Designing a minibinder against a Bacteroidota acetyltransferase

The binder covers a stretch of short strands and loops at the N-terminal end of the target, a Bacteroidota acetyltransferase, where hydrophobic side chains mingle with serines, asparagines and glutamates. All structures and binding effects here are computed, and none has been measured.

Target: MEIGSNSLIEFNSVFSSELPTGKLTIGNNVKINSNVFLDFTGGLEIDDDVVISKDTYIITHSHGYDPRSLPMPKPLKIGKNVWVGAKVIICENVSLIGENSIIAAGAVVTKNVEANTIVGGNPAKMLKIK

Starting binder, 74 residues: RLRPPFRTEDGEPRVEVEDDDNEVEEVDEYAVSDDRYVADFKVGGNPLRVEVEVDDGEITAIRVIVLGRLRVEN

A model of the two together, with the target as the first chain:
Amino acid sequence: MEIGSNSLIEFNSVFSSELPTGKLTIGNNVKINSNVFLDFTGGLEIDDDVVISKDTYIITHSHGYDPRSLPMPKPLKIGKNVWVGAKVIICENVSLIGENSIIAAGAVVTKNVEANTIVGGNPAKMLKIK
Amino acid sequence: RLRPPFRTEDGEPRVEVEDDDNEVEEVDEYAVSDDRYVADFKVGGNPLRVEVEVDDGEITAIRVIVLGRLRVEN
Repeated sequence: MEIGSNSLIEFNSVFSSELPTGKLTIGNNVKINSNVFLDFTGGLEIDDDVVISKDTYIITHSHGYDPRSLPMPKPLKIGKNVWVGAKVIICENVSLIGENSIIAAGAVVTKNVEANTIVGGNPAKMLKIK
Repeated sequence: RLRPPFRTEDGEPRVEVEDDDNEVEEVDEYAVSDDRYVADFKVGGNPLRVEVEVDDGEITAIRVIVLGRLRVEN
């Protein structure tokens, strides 16, 4: 895994892969706050200028309908200048968080997020175009 | 930078951490069980733990725990 320049990761954050093929890339000027869980089993790319707020949990693998099955990779890219709010859950079927988007605190994101939008709620839905 | 874990000739998993801007010190390395190993580092004086799970001689899981604070500078 690689982490770019001027990036900061706070206490108790965990990066985890359940496959040897998992890859994590964190860009420049990224801030990952405390108690963030980044699952990179399926591949996780975090572009420049992203902020991930505390207690957020990101999932990049699935077991389908059998919790004892081997993990299936579900890659995710978080575009540049995204702000992920506190206590957000990004579920395994999300493959793209579009650039400049904002995910409101407490959201459960189950589908891709369009660039330049604000989403929130459980399941997360578009609240506003920026 | 965390390189992919690898196994030595003795079959023990090994983890290497690099940082261009901070001093990296490997503090300890030990087996928790036959299938799980831990390597503790300090990066710029801040504690970092890497856990590795092994199945049938292959590394199957990797966990990095930021116990302090990890700052990457130019």

The binder's strands 6 and 7 form backbone hydrogen bonds along the target between N6 and S17, while its N-terminal loop meets target M1 and E2. Edits always name binder residues. Each variant is made from, and compared with, the best design so far, called the incumbent.

Problem. Is the I59->L/N74->L variant predicted to be a stronger binder than the incumbent?

Solution. No, weaker. Binder I59, on strand 6, only grazes target P20, and the terminal N74 grazes target S5 and N6. The variant cannot be placed reliably, and such faint original contacts do not explain why.

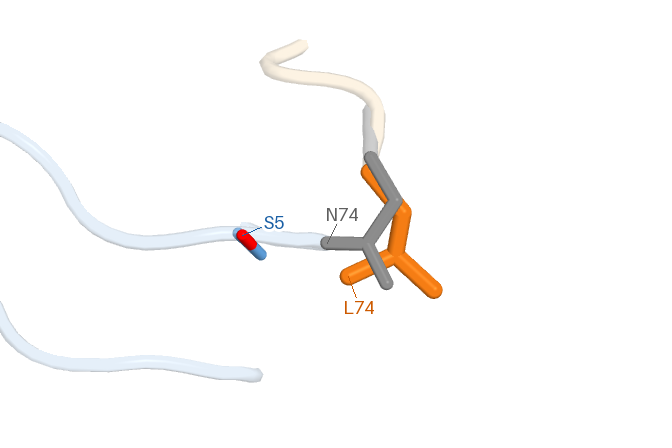
N74->L near target S5, with the old side chain gray, the new one orange and target residues blue, as in all close-ups. Dashes in these pictures mark polar contacts in a single prediction; the text counts only contacts that most of the models share.

Problem. Could you tell me whether R69->L/R71->H improves predicted affinity?

Solution. No, it holds about steady. Leucine in the loop at 69 gives up a salt bridge with target E10 but touches both E10 and L8. Histidine at 71, on strand 7, keeps the contact with target L8, while binder V66 loses target F15. The salt bridge seems dispensable, perhaps because water competes for such charges.

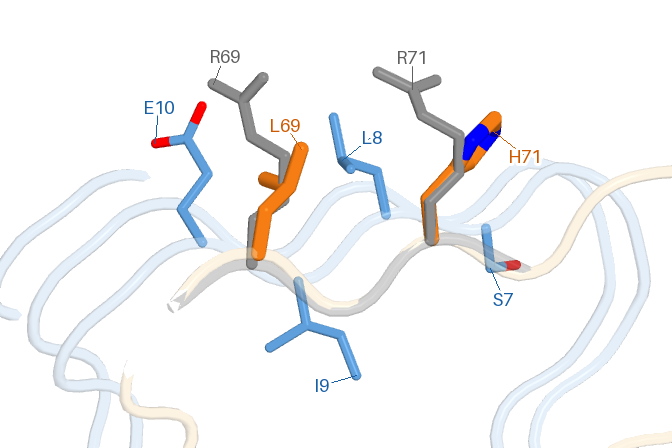
R69->L/R71->H beside target S7, L8, I9 and E10.

Problem. Is P4->F/E73->G deleterious to modelled binding?

Solution. No, it is highly advantageous, and this variant becomes the incumbent. Binder P4 had no lasting contact, whereas phenylalanine rests against target M1 and forms a backbone hydrogen bond with it. Binder L2 shifts its hydrogen bond and packing from target M1 to I3, and binder R3 now touches target E2. Loop position 73 brushes target N6 before and after. Proline lacks a backbone NH, so replacing it plausibly helps the loop pair with the target, though neither edit is tested alone.

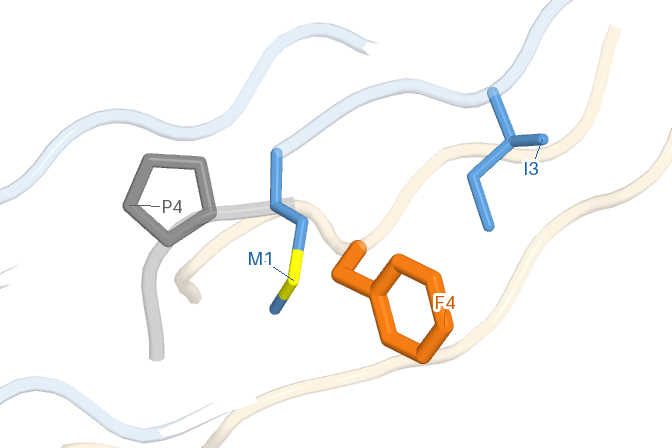
P4->F beside target M1 and I3, with the old binder laid onto the new pose.

Problem. How does R3->H/V66->H affect predicted recognition of the target?

Solution. Recognition suffers badly. Position 3 still touches target E2. On strand 6, histidine at 66 keeps valine's backbone bonds to target N12 and S13 and its contacts with I9 and S13, adding F15, while binder R63 loses target V14. A larger, polar ring may sit poorly among these hydrophobic neighbours.

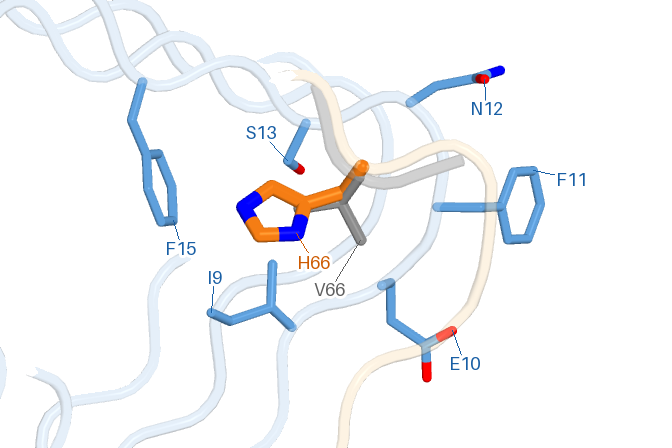
V66->H among target I9, E10, F11, N12, S13 and F15.

Problem. Does the R3->H/L67->F variant gain or lose computed affinity?

Solution. It loses affinity. Histidine at 3 adds a hydrogen bond to target E2. In the loop at 67, leucine skimmed target F11, and phenylalanine merely skims F11 and N12. Binder V66 loses its packing against target S13. Both R3->H variants decline, possibly because arginine's positive charge better suits the glutamate.

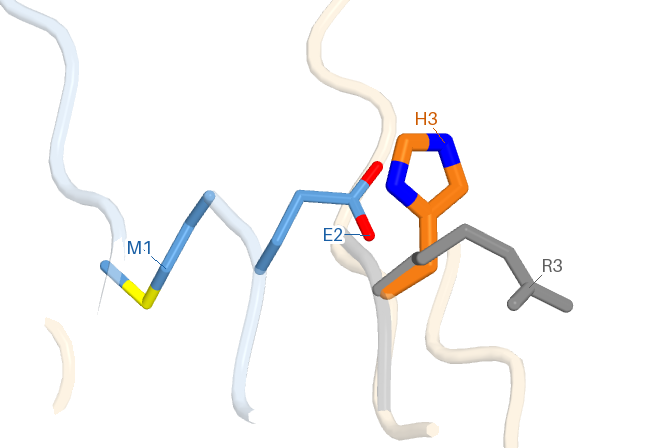
R3->H beside target M1 and E2.

Problem. Is the I59->Y/R63->V variant predicted to bind more strongly?

Solution. No, it appears to bind far more weakly. Tyrosine at 59 gets no more purchase on target P20 than isoleucine. On strand 6, arginine's long chain lay against target V14, while valine only brushes V14, F15 and S16. Its shorter reach may contribute to the loss.

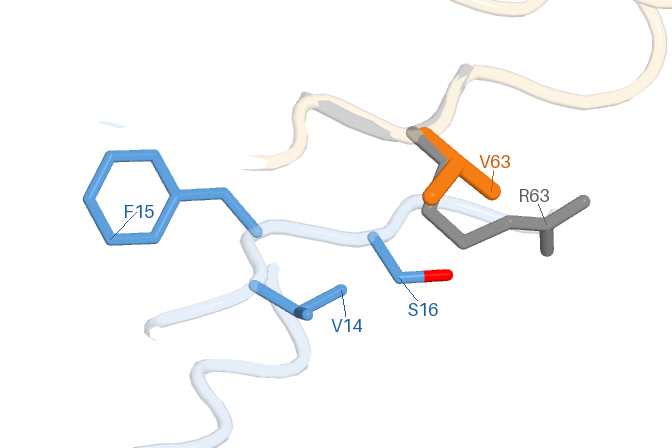
R63->V near target V14, F15 and S16.

Problem. Is the L2->D/I62->H variant a stronger binder in the model than the incumbent?

Solution. No, much weaker. Aspartate at 2 keeps the backbone bond to target I3 but loses leucine's hydrophobic contact with it. Histidine at 62, on strand 6, keeps the backbone bond to target S17 and adds packing against S17 and F40. Elsewhere, binder R3, V66 and V72 lose packing against target E2, S13 and G4, respectively. A negative charge may be unwelcome beside target I3 and E2.

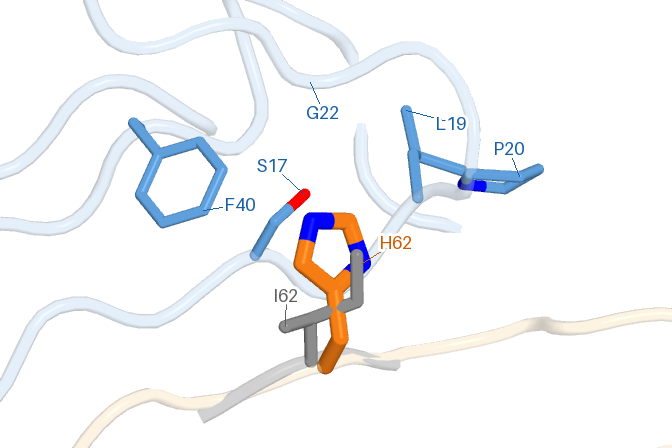
I62->H near target S17, L19, P20, G22 and F40.

Problem. Would L2->F/L70->K improve the expected affinity?

Solution. No, it drops sharply, and no dependable complex emerges. Binder L2 and L70, the latter on strand 7, had leaned on target I3 and I9, respectively, and bonded to their backbones. Phenylalanine may be too bulky for the first site, or lysine too polar for the second.

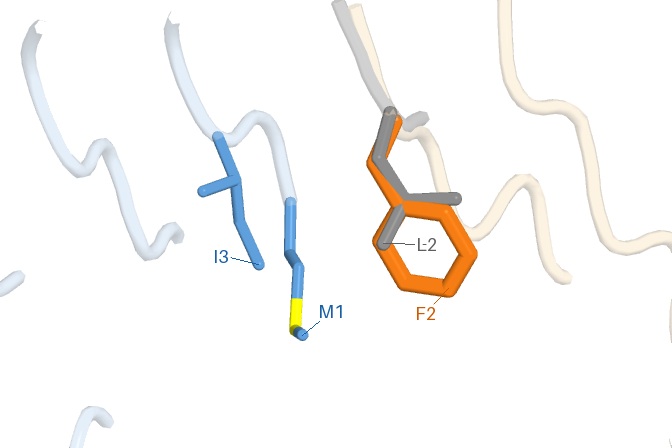
L2->F beside target M1 and I3.

Problem. Is R3->Q/L70->R predicted to be deleterious to binding?

Solution. Yes, severely, and the binder's placement is again uncertain. Glutamine removes the charge beside target E2, and arginine introduces one against target I9. Both charged replacements for binder L70 accompany large losses, suggesting that this site needs a hydrophobic residue.

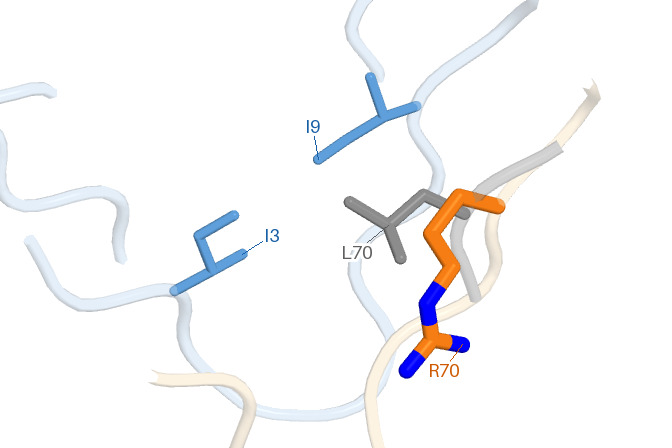
L70->R beside target I3 and I9.

Problem. What does V64->I/L67->T do to computed recognition?

Solution. Recognition suffers. Isoleucine at 64, on strand 6, keeps valine's contacts with target M1 and F15 and its backbone bond to F15. Threonine at 67 grazes target F11 as leucine did. The contacts leave the decline unexplained, although both variants replacing binder L67 fare worse.

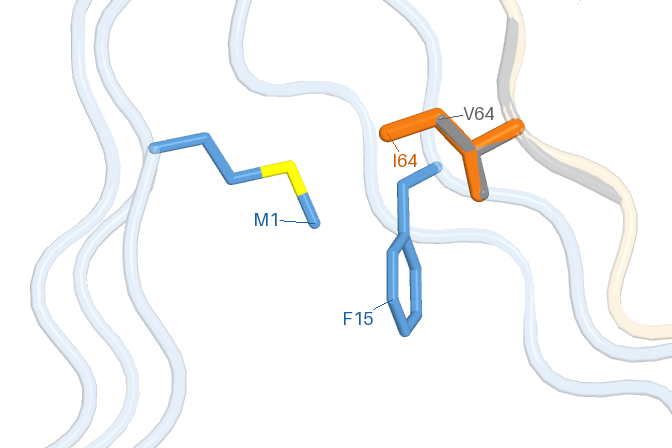
V64->I beside target M1 and F15.

Problem. Does the V64->M/G68->I variant gain or lose predicted affinity?

Solution. It loses a great deal. Methionine preserves the contacts at 64. Binder G68 only skirted target I9, E10 and F11, and isoleucine there makes a backbone bond to F11, while binder V66 loses packing against target S13. Glycine may allow a turn that isoleucine strains, or methionine may support the strand less well than a beta-branched residue.

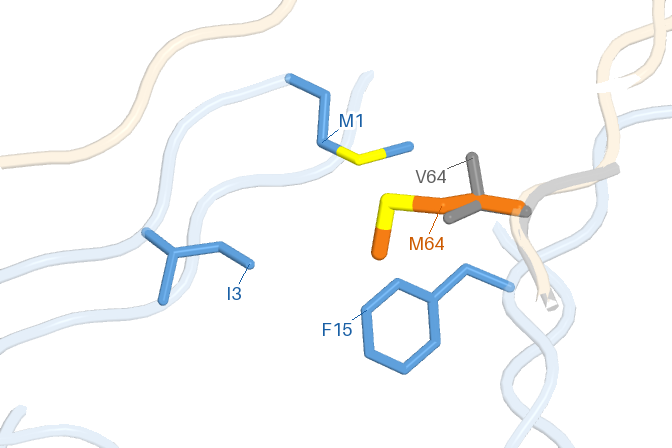
V64->M beside target M1, I3 and F15.

Problem. Is the R1->M/F4->L variant predicted to bind more strongly?

Solution. No, it appears comparable. Methionine at the binder's first position trades a salt bridge with target E2 for simple contact, and binder R3 no longer packs against E2. Leucine at 4 keeps both the backbone bond and the packing with target M1, so an aromatic ring seems unnecessary there.

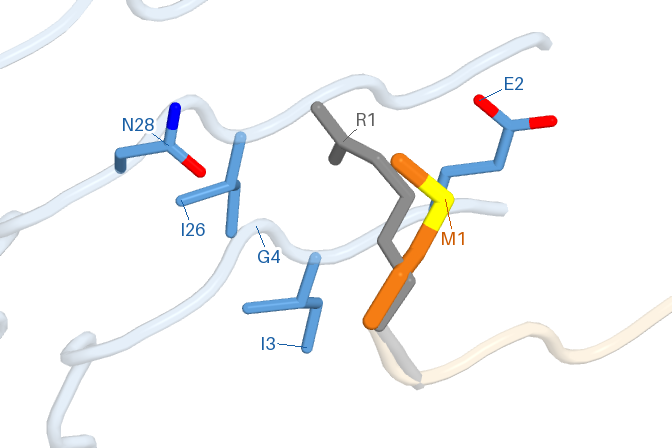
R1->M near target E2, I3, G4, I26 and N28.

Problem. Is the I59->E/I62->V variant expected to be a stronger binder than the incumbent?

Solution. No, far weaker. Position 59 still hardly reaches target P20. Valine at 62 keeps the backbone bond to target S17 and gains contact with F40. Nothing in these contacts accounts for the loss.

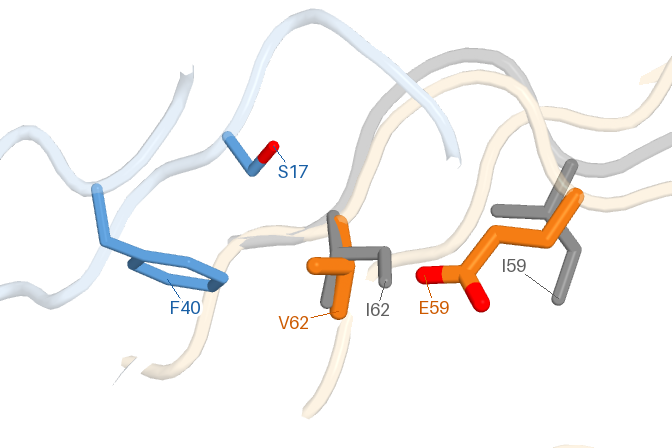
I59->E/I62->V, shown with target S17 and F40.

Problem. Could you say whether E58->L/I59->E improves modelled affinity?

Solution. No, it falls steeply. Neither glutamate nor leucine at 58, on strand 6, holds a contact with the target, and position 59 remains marginal to target P20. Every variant replacing binder I59 has declined, hinting that it supports the binder's own fold, though it is never edited alone.

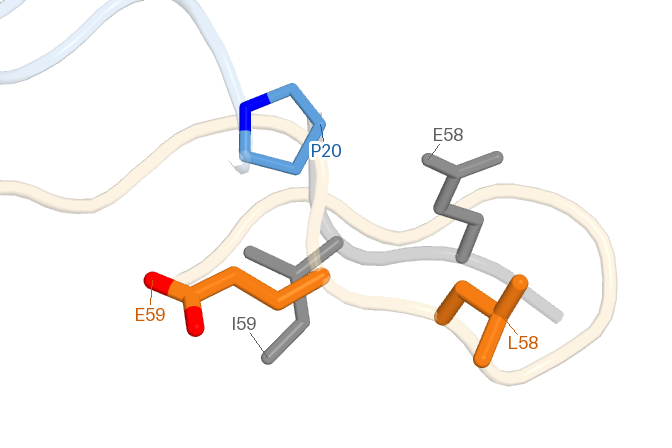
E58->L/I59->E near target P20.

Problem. Is F4->P/I65->T deleterious to computed binding?

Solution. Yes, strongly. Restoring proline removes the backbone bond to target M1 and most of the contact with it. Binder L2 loses its backbone bond to target I3, and binder V66 its packing against target S13, although binder I62 gains packing against target S17. Threonine at 65, on strand 6, touches target V14 as isoleucine did. The disrupted N-terminal pairing is the likelier cause.

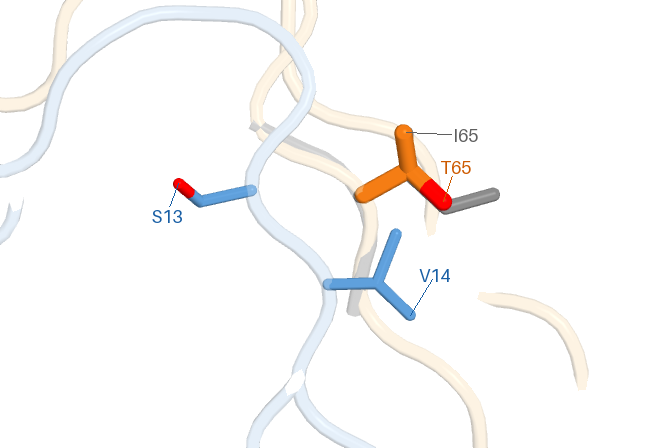
I65->T beside target S13 and V14.

Problem. How does V64->I/I65->T affect predicted recognition?

Solution. Recognition improves, and this variant becomes the incumbent. Position 64 keeps its contacts with target M1 and F15, position 65 stays against target V14, and binder E58 now meets target P20. Both replacements are beta-branched and suit a strand, but the contacts say little about the gain. Each edit appeared earlier in a losing pair, so either those partners were costly or these edits help only together.

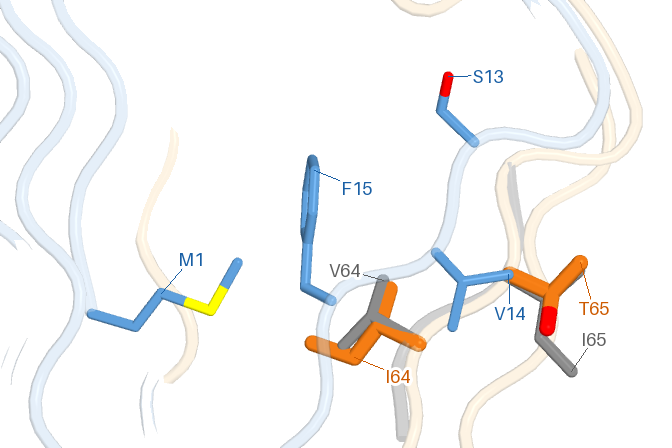
V64->I/I65->T beside target M1, S13, V14 and F15.

The best design carries P4->F/V64->I/I65->T/E73->G. It has a confidently modelled interface and is predicted to bind far better than the start.

Final binder: RLRFPFRTEDGEPRVEVEDDDNEVEEVDEYAVSDDRYVADFKVGGNPLRVEVEVDDGEITAIRITVLGRLRVGN

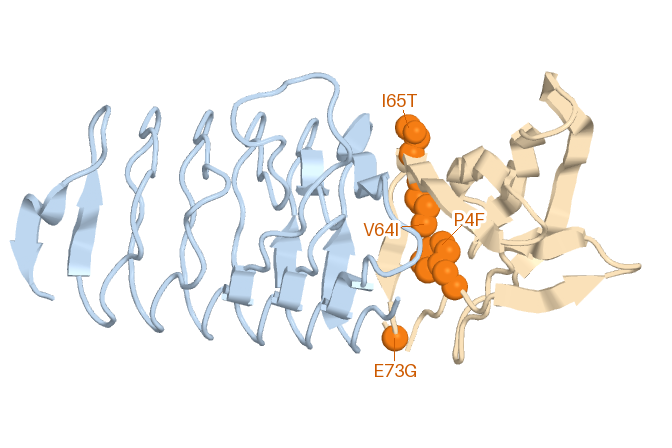
The final complex, with the target pale blue, the binder pale orange and side chains that differ from the start as orange spheres.

The predictions favor a binder that pairs backbone to backbone with this target, through binder positions 2, 4, 60, 62, 64, 66, 70 and 72. They favor leucine at 2 against target I3, phenylalanine or leucine at 4 against M1, isoleucine at 64 against M1 and F15, valine at 66 and leucine at 70 against I9, and valine at 72 against I3. Binder R63 and T65 cover target V14, while the salt bridges from binder positions 1 and 69 appear optional.

Since edits came in pairs, the cautions are inferences. The predictions favor keeping binder R3, I59, I62, R63, L67 and G68, and avoiding proline at 4, aspartate or phenylalanine at 2, histidine at 66 and positive charge at 70.